A binder for this site on the excisionase of an enterobacterial phage faces a mixed chemical problem: aromatic and aliphatic side chains lie among acidic and basic ones, spread over helices and loops. Covering the oily surface can also strip water from the charges beside it.

The target sequence: MSRLITLQDWAKEEFGDLAPSERVLKKYAQGKMMAPPAIKVGRYWMIDRNSRFVGTLAEPQLPINANPKLQRIIADGC

The starting antibody Fv: VH: EVTLKESGPALVKPTQTLTLTCTFSGFSFDERRVAIGWIRQPPGKALEWLANIRRSVYKFYNPSLKNRLTISKDTSKNQVVLTMTNMDPVDTATYYCARNEGFRLDVWGQGTMVTVSS VL: DIQMTQSPSSLSASVGDRVTITCLASEDLDKMVAWYQQKPGKAPKLLIYAASRLQSGVPSRFSGSGSGTDYTLTISSLQPEDFATYYCQQVLFPPPTFGGGTKVEIK

Here is the predicted structure of the unmutated complex.
């Protein structure tokens, strides 16, 4: 069951006392550096409580043996 | 005790592909804030970050080298592999793997010197 | 890419001296900075993270400070084992770039 929480609450769970500032967390949200990514709800950024920091634009890794056409469809539909 | 050790060839010819292996122990790669990264240092020059892998699937490459780099984790071993194609003499450097934990490279391997020449 | 300009590129100092090394970033890092020590022929060793936090096992004579674009590593009383090259690294946004290094030499 997914639950959206604030970036600050998420960061405390993910990083503990190393949690970045709100400004940095917004940069990470805008840069899609969490998987699943944060979404903007009105003026606030919200994120799935179970999201993880991934340090880059989050894209799922496709199976190695996947059909090339299927890989394109999955990547485009995400 | 956390340890990392690089292995690979000491000498590579221009245009060949370099494959480096980082063997690690003393921590789980699946831990929340952990990644393995590769950094290189040409003789007498500054450190240059190359690539990271987090949770076996989340990868990031230095944009200036993105076309030449591949990083992966061997799922059956405590090993991370870096592949760099089309080697050139300017790529001569000591190559390090290091653990990224909590926005810092807290443990480094000893490094392996790779010379690219005919 | 975020650029890190480290100064000085080298300095000479005596045992017991206070040494300061600076890094200037091309944008506000919000204290997302690490500092490393590297001795010849050895791998770098982490000293400071989050601009001012001392890594476990690092002597308390090392300290870090700074905010925004300006960051400083200080060695309060230089010891013989502190002659090395020091690097800053921004860890705010990829690629996590390093400074050019500061070599601390014996006078």
């Amino acid at each position: 069951m997914s639950r959206l929480i604030t970036l600050q609450d998420w960061a405390k769970e993910e990083f503990g006392d190393l949690a970045p500032s709100e400004r940095v967390l917004k940069k990470y949200a805008q840069g899609k550096m969490m998987a699943p990514p944060a979404i903007k709800v009105g003026r606030y950024w919200m994120i799935d409580r179970n999201s993880r920091f991934v340090g880059t634009l989050a894209e799922p890794q496709l199976p190695i043996n996947a059909n090339p056409k299927l890989q394109r469809i999955i990547a485009d539909g995400c | 005790e956390v340890t990392l050790k690089e292995s690979g060839p000491a000498l590579v010819k221009p245009t060949q592909t370099l494959t480096l292996t980082c063997t690690f122990s003393g921590f789980s790669f699946d831990e929340r804030r952990v990644a393995i990264g590769w950094i290189r240092q040409p003789p007498g020059k500054a450190l240059e970050w190359l690539a990271n892998i987090r949770r076996s699937v989340y990868k990031f490459y230095n944009p200036s080298l993105k076309n030449r780099l591949t990083i992966s984790k061997d799922t059956s071993k405590n090993q991370v592999v870096l592949t760099m194609t089309n080697m050139d003499p300017v790529d001569t450097a000591t190559y390090y793997c290091a653990r990224n934990e909590g926005f810092r490279l807290d443990v480094w391997g000893q490094g392996t010197m790779v010379t690219v020449s005919s | 890419d975020i650029q890190m300009t480290q100064s000085p590129s080298s300095l000479s100092a005596s045992v017991g001296d206070r040494v300061t090394i600076t890094c200037l970033a091309s944008e506000d890092l919000d204290k997302m900075v690490a500092w490393y020590q590297q001795k010849p022929g050895k791998a770098p060793k982490l000293l400071i993270y989050a601009a001012s936090r001392l890594q476990s096992g690092v002597p308390s004579r090392f300290s870090g400070s700074g905010s925004g674009t300006d960051y400083t590593l200080t060695i309060s009383s230089l010891q013989p084992e502190d002659f090395a090259t020091y690097y800053c690294q921004q860890v705010l946004f990829p690629p996590p770039t390093f400074g050019g290094g500061t070599k601390v030499e014996i006078k």

All structures and binding effects described here are computed, and none has been measured. Antibody residues are labelled heavy or light and numbered sequentially along each chain; residues without a chain label belong to the target.

Round 1. What follows from changing light methionine 32 to isoleucine in CDR-L1 and light leucine 92 to valine in CDR-L3?

Prediction: The modelled interface is about as good as before, so the starting design remains the current lead. Light Ile32 rests against Pro20 as the methionine does. Light Val92 keeps the backbone hydrogen bond to Tyr28 but loses leucine's contact with Val24.

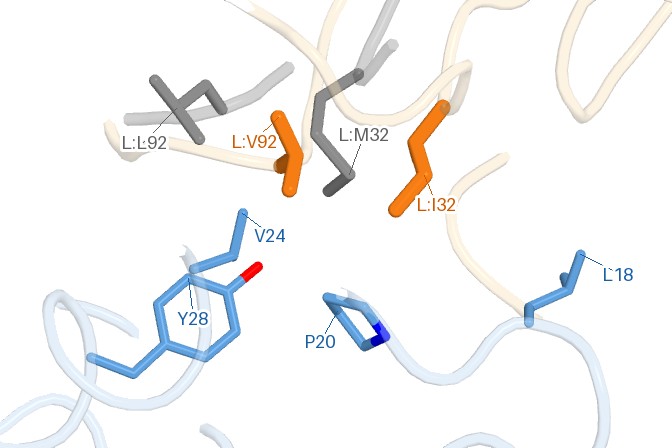
Light methionine 32 to isoleucine and leucine 92 to valine near Pro20, Val24 and Tyr28, with old side chains gray, new ones orange and target residues blue. The close-ups each come from a single predicted structure, whose polar contacts are dashed; the text follows the consensus of the predictions, so the two can differ.

Round 2. How does the design respond to light proline 94 to isoleucine in CDR-L3?

Prediction: It is expected to be a far weaker binder, and the mutation is dropped. The proline lies against Met33, whereas the variant cannot be placed reliably on the target. Proline's ring restricts the backbone and may hold this loop in a suitable shape.

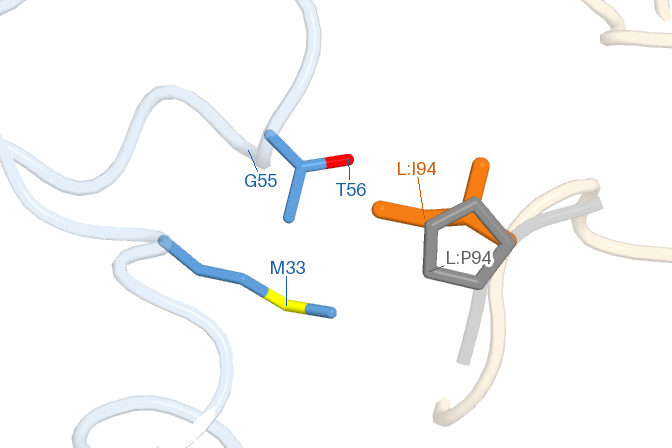
Light proline 94 to isoleucine, with Met33, Gly55 and Thr56.

Round 3. What about heavy arginine 32 to lysine in CDR-H1 with heavy glycine 102 to threonine in CDR-H3?

Prediction: The modelled interface improves, and this becomes the current lead. Heavy Lys32 trades arginine's salt bridge with Glu14 for a hydrogen bond to the Glu13 backbone, staying near the like-charged Arg52. Where glycine only grazes Leu18, heavy Thr102 packs against both Leu18 and Phe15, plausibly filling a hydrophobic gap. The pose also shifts, and heavy Arg54 pairs with Glu14. Because the mutations come together, neither can claim the gain alone.

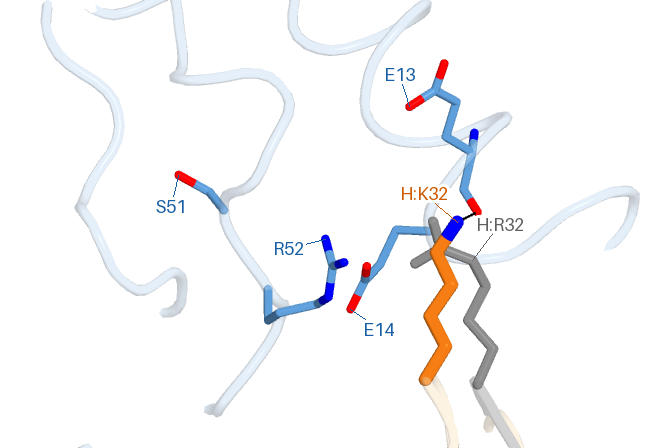
Heavy arginine 32 to lysine, with Glu13, Glu14 and Arg52.

Round 4. Does heavy arginine 54 to tryptophan in CDR-H2 make a difference?

Prediction: Expected binding is essentially unchanged, and the arginine stays. Its salt bridge to Glu14 and hydrogen bond to the Phe53 backbone give way to tryptophan packing against Val54. In the shifted pose, heavy Lys32 takes over the pairing with Glu14, which may compensate.

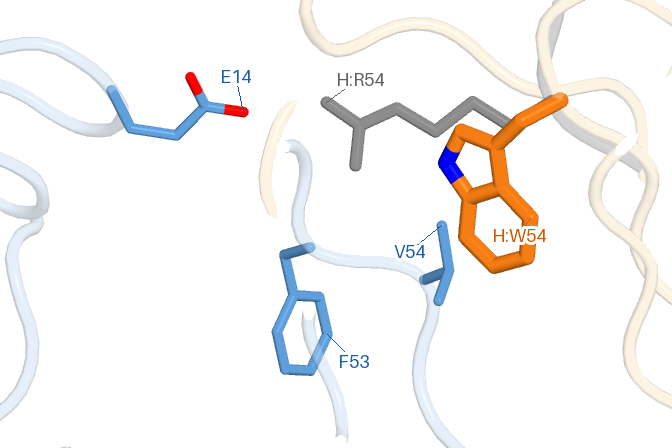
Heavy arginine 54 to tryptophan, with Glu14, Phe53 and Val54.

Round 5. What is the effect of heavy arginine 33 to glycine in CDR-H1 plus heavy arginine 54 to tyrosine?

Prediction: The modelled interface deteriorates, and neither mutation is kept. Heavy Arg33 hydrogen-bonds to the backbones of Glu13 and Glu14 and lies against Glu14 and Phe15; glycine scarcely reaches Glu14. Heavy Tyr54 exchanges arginine's polar contacts for packing against Val54. Since tryptophan makes a similar exchange harmlessly, the glycine is the likelier cause, though it is not tested alone.

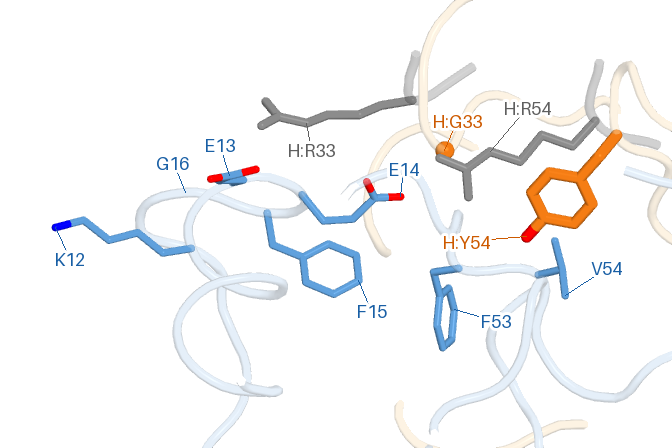
Heavy arginine 33 to glycine and arginine 54 to tyrosine, with Glu13, Glu14, Phe15, Phe53 and Val54.

Round 6. How does heavy tyrosine 61 to methionine in CDR-H2 fare with heavy phenylalanine 103 to isoleucine in CDR-H3?

Prediction: This variant is expected to be a much weaker binder and is discarded. In the current lead, heavy Tyr61 touches Ala58, and heavy Phe103 sits against Phe15 and Pro20. No dependable binding arrangement emerges without them. Flat aromatic rings often pack well against other rings, which may explain the loss, but either mutation could be responsible.

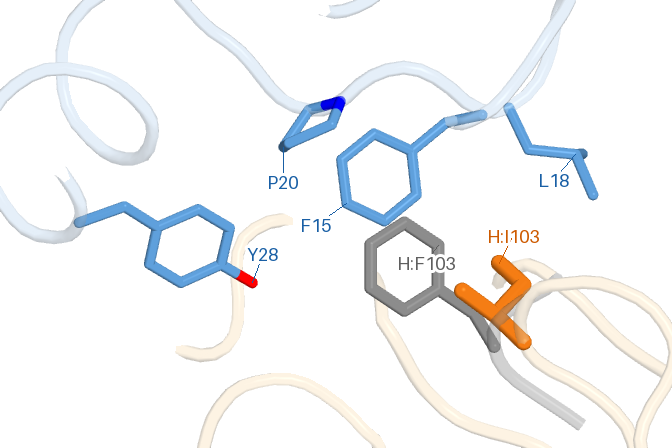
Heavy phenylalanine 103 to isoleucine, with Phe15, Leu18, Pro20 and Tyr28.

Round 7. What comes of heavy arginine 33 to valine together with heavy phenylalanine 60 to threonine in CDR-H2?

Prediction: The design is expected to be a stronger binder and becomes the current lead. Heavy Val33 gives up arginine's hydrogen bonds to the target backbone but, unlike glycine, still packs against Glu14 and Phe15. This suggests that packing matters more there than charge. Heavy Thr60 maintains the contact with Thr56 using a smaller, polar side chain. The pose shifts, and the two contributions cannot be separated.

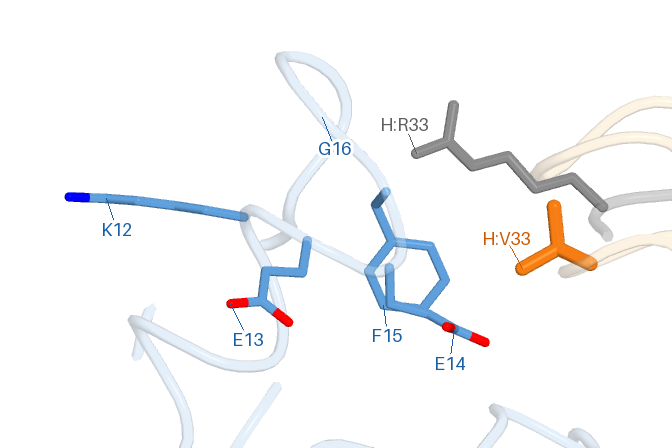
Heavy arginine 33 to valine, with Glu13, Glu14 and Phe15.

Round 8. What does light aspartate 30 to glutamine do in CDR-L1?

Prediction: The modelled interface deteriorates, so the aspartate is retained. Both residues hydrogen-bond to the side chain and backbone of Ser21, but glutamine loses the contact with Val24. The pose moves, and heavy Val33 leaves Glu14 and Phe15. The longer, neutral side chain may keep hold of Ser21 only by displacing the antibody.

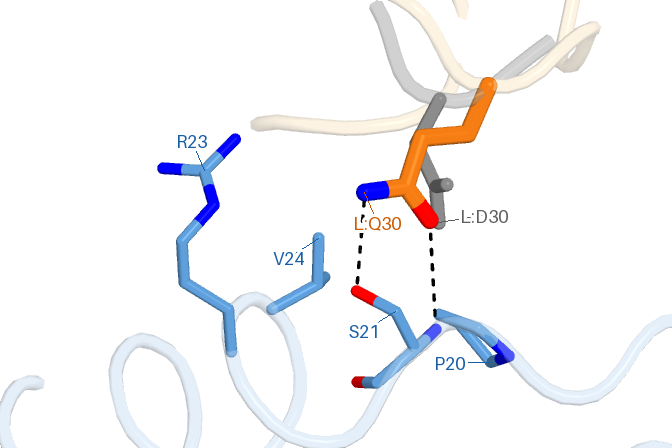
Light aspartate 30 to glutamine, with Ser21, Arg23 and Val24.

Round 9. How do heavy serine 56 to valine and heavy lysine 59 to asparagine, both in CDR-H2, affect the design?

Prediction: The modelled interface holds level, and the current lead stands. Heavy Val56 just brushes Val54, where serine has no lasting contact. Heavy Asn59 meets Gln61, replacing lysine's faint touch on Thr56. These gains may be offset as heavy Val33 parts from Phe15 and heavy Thr60 from Thr56.

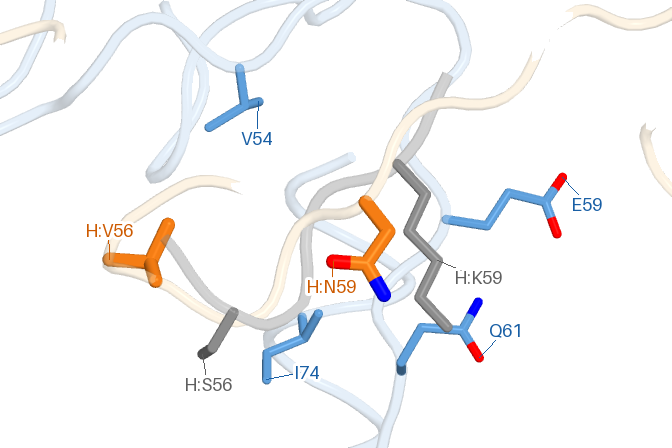
Heavy serine 56 to valine and lysine 59 to asparagine, with Val54, Glu59 and Gln61.

Round 10. What happens with light arginine 53 to tyrosine in CDR-L2 and light proline 94 to leucine?

Prediction: A far weaker binder is expected, and both mutations are dropped. Light Arg53 forms a salt bridge with Asp17, hydrogen-bonds to its backbone and leans on Leu18, while light Pro94 contacts Met33, Gly55 and Thr56. The variant's placement is too uncertain to interpret. Tyrosine cannot supply the charge pairing, but round 2 suggests that losing the proline could be enough.

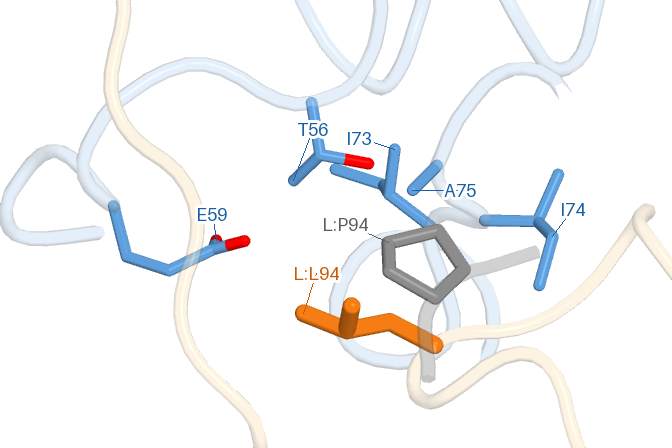
Light proline 94 to leucine, with the old binder overlaid on the new pose near Thr56, Glu59, Ile73 and Ile74.

Round 11. Where do heavy lysine 32 to arginine and heavy valine 33 to alanine leave the design?

Prediction: Expected binding stays about the same, and the pair is not adopted. The hydrogen bond to Glu13 and the packing against Glu14 and Phe15 give way to glancing contacts with Glu14 and Arg52. A new salt bridge from light Asp30 to Arg23, and contact between light Met32 and Val24, may make up the difference.

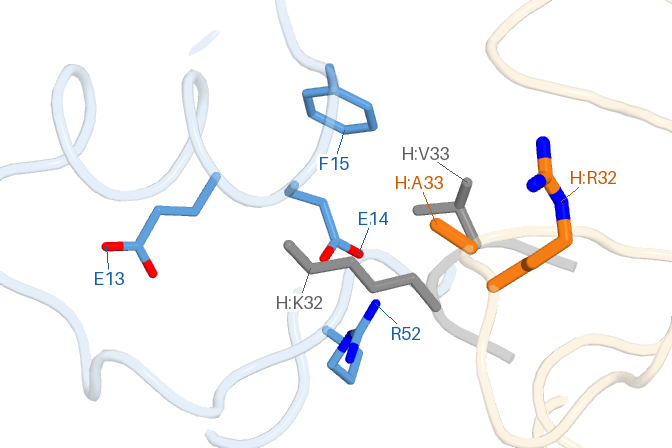
Heavy lysine 32 to arginine and valine 33 to alanine, with Glu13, Glu14, Phe15 and Arg52.

Round 12. What results from heavy tyrosine 58 to lysine in CDR-H2 with light proline 94 to threonine?

Prediction: The modelled interface deteriorates sharply, leaving the current lead in place. Heavy Tyr58 covers Ala35 and Val54, whereas lysine contacts Val54 and Leu57. In the shifted pose, light Thr94 abandons proline's partners for Ile73 and a backbone hydrogen bond with Arg72, and light Phe93 loses Lys27 and Met33. The missing proline is again a suspect, so the cost of the lysine is unclear.

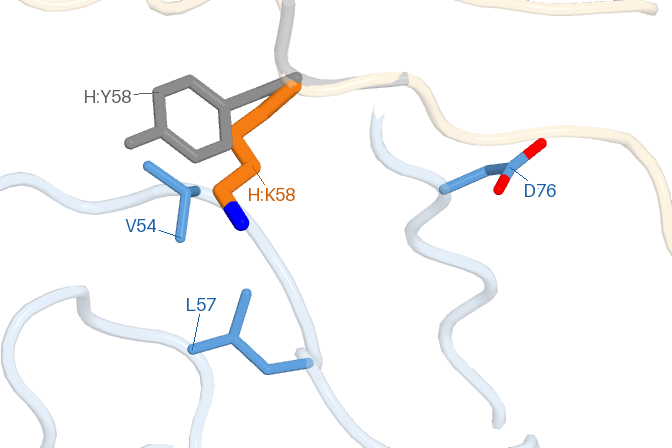
Heavy tyrosine 58 to lysine, with the old binder overlaid on the new pose near Val54, Leu57 and Asp76.

Round 13. How does heavy valine 33 to alanine combine with heavy valine 57 to aspartate in CDR-H2?

Prediction: There is no appreciable change in modelled binding, and neither mutation is carried forward. Heavy Ala33 loses valine's packing and only skims Glu14. Heavy Asp57 replaces a marginal contact with Gln61 by hydrogen-bonding to the Leu62 backbone and resting against Leu62 and Pro63. Gain and loss may cancel.

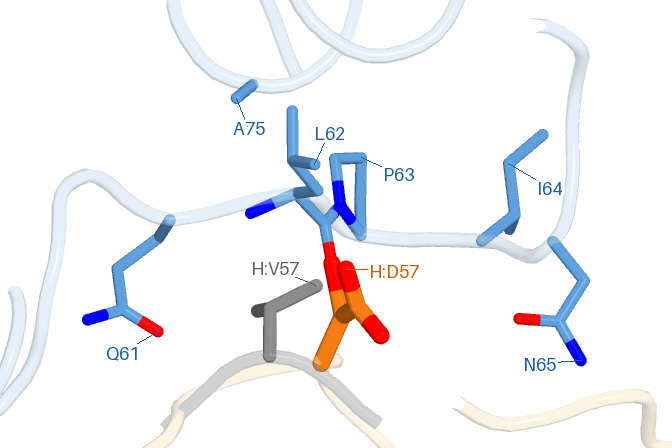
Heavy valine 57 to aspartate, with Gln61, Leu62 and Pro63.

Round 14. What is the effect of heavy threonine 60 to valine?

Prediction: The modelled interface is comparable, and the threonine stays. Valine, similar in shape but lacking the hydroxyl, keeps Thr56 and adds Gly55, while heavy Lys32 and heavy Val33 lose contacts. The hydroxyl therefore seems dispensable.

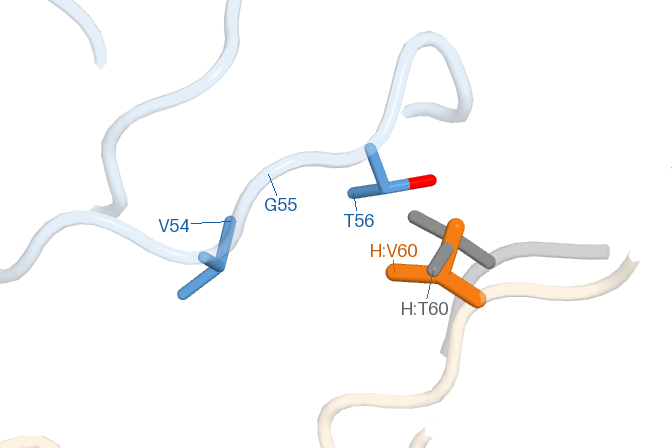
Heavy threonine 60 to valine, with Val54, Gly55 and Thr56.

Round 15. Does light leucine 92 to valine make a difference on its own?

Prediction: This design is expected to be a stronger binder and becomes the current lead. Valine, like leucine, touches Val24 and makes a backbone hydrogen bond to Tyr28, so its own contacts do not explain the gain. Neighbouring light Phe93 moves from Met33 to Val24, heavy Val33 gains Phe53 and heavy Thr60 gains Gly55, suggesting a better overall fit. The neutral result in round 1 may reflect the accompanying mutation or the different heavy chain.

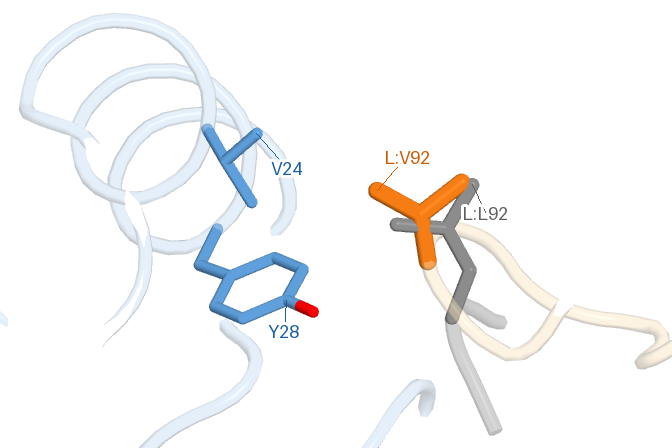
Light leucine 92 to valine, with Val24 and Tyr28.

Round 16. What follows from heavy arginine 54 to tryptophan and heavy arginine 55 to isoleucine in CDR-H2?

Prediction: Expected binding barely moves, and the current lead is kept. Heavy Trp54 lies against Val54 and Gly55, where arginine meets Phe53 and Val54. Heavy Ile55 removes a positive charge close to Arg52 but also most of the contact with it, so any relief from repulsion may be paid for in packing.

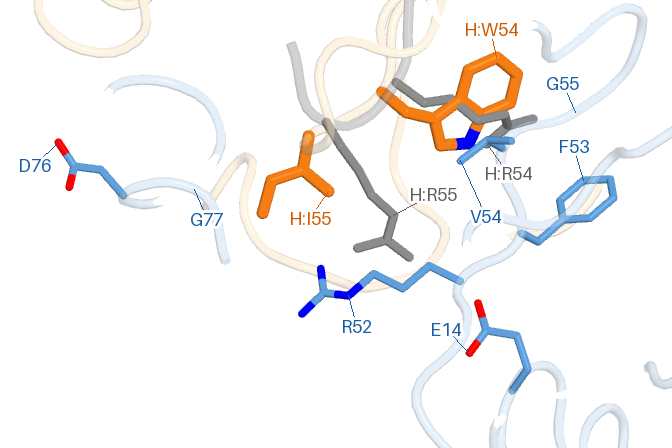
Heavy arginine 54 to tryptophan and arginine 55 to isoleucine, with Arg52, Phe53, Val54 and Gly55.

The best design overall comes from round 15 and carries heavy Lys32, heavy Val33, heavy Thr60, heavy Thr102 and light Val92. It is expected to be a far stronger binder than the start, although its interface is modelled with only moderate confidence.

Its sequence: VH: EVTLKESGPALVKPTQTLTLTCTFSGFSFDEKVVAIGWIRQPPGKALEWLANIRRSVYKTYNPSLKNRLTISKDTSKNQVVLTMTNMDPVDTATYYCARNETFRLDVWGQGTMVTVSS VL: DIQMTQSPSSLSASVGDRVTITCLASEDLDKMVAWYQQKPGKAPKLLIYAASRLQSGVPSRFSGSGSGTDYTLTISSLQPEDFATYYCQQVVFPPPTFGGGTKVEIK

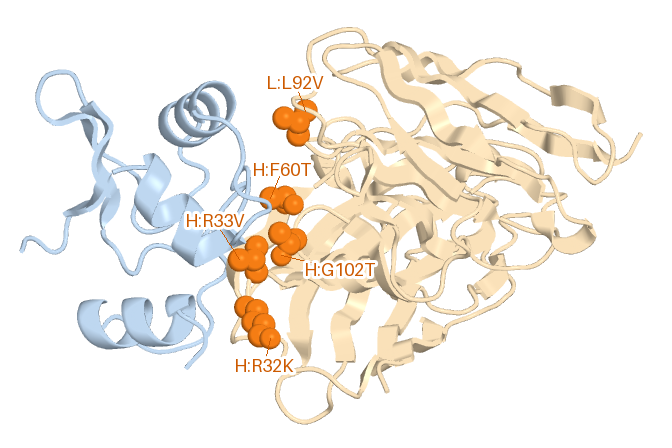
The final complex, with the target pale blue, the binder pale orange and the side chains that differ from the start as orange spheres.

The predictions favor a binder that covers this target's hydrophobic patches with well-fitted side chains. Around Phe15, Leu18, Pro20 and Phe53, that means aromatic heavy Phe103 with compact, branched heavy Val33 and heavy Thr102, though each is tested only in paired mutations. Light Val92 and light Phe93 cover Val24 and Tyr28, rigid light Pro94 meets Met33, and heavy Tyr58 lies over Ala35 and Val54. Threonine or valine at heavy 60 suits Thr56.

The favored polar contacts are light Arg53 with Asp17, light Asp28 with Arg23, and the short light Asp30 with Ser21. Heavy positions 54 to 57 appear tolerant, but added contacts there bring no predicted gain. The predictions argue most consistently against replacing light Pro94. They also disfavor glutamine at light 30 and, on the evidence of paired mutations, glycine at heavy 33 and the joint loss of the rings at heavy 61 and 103.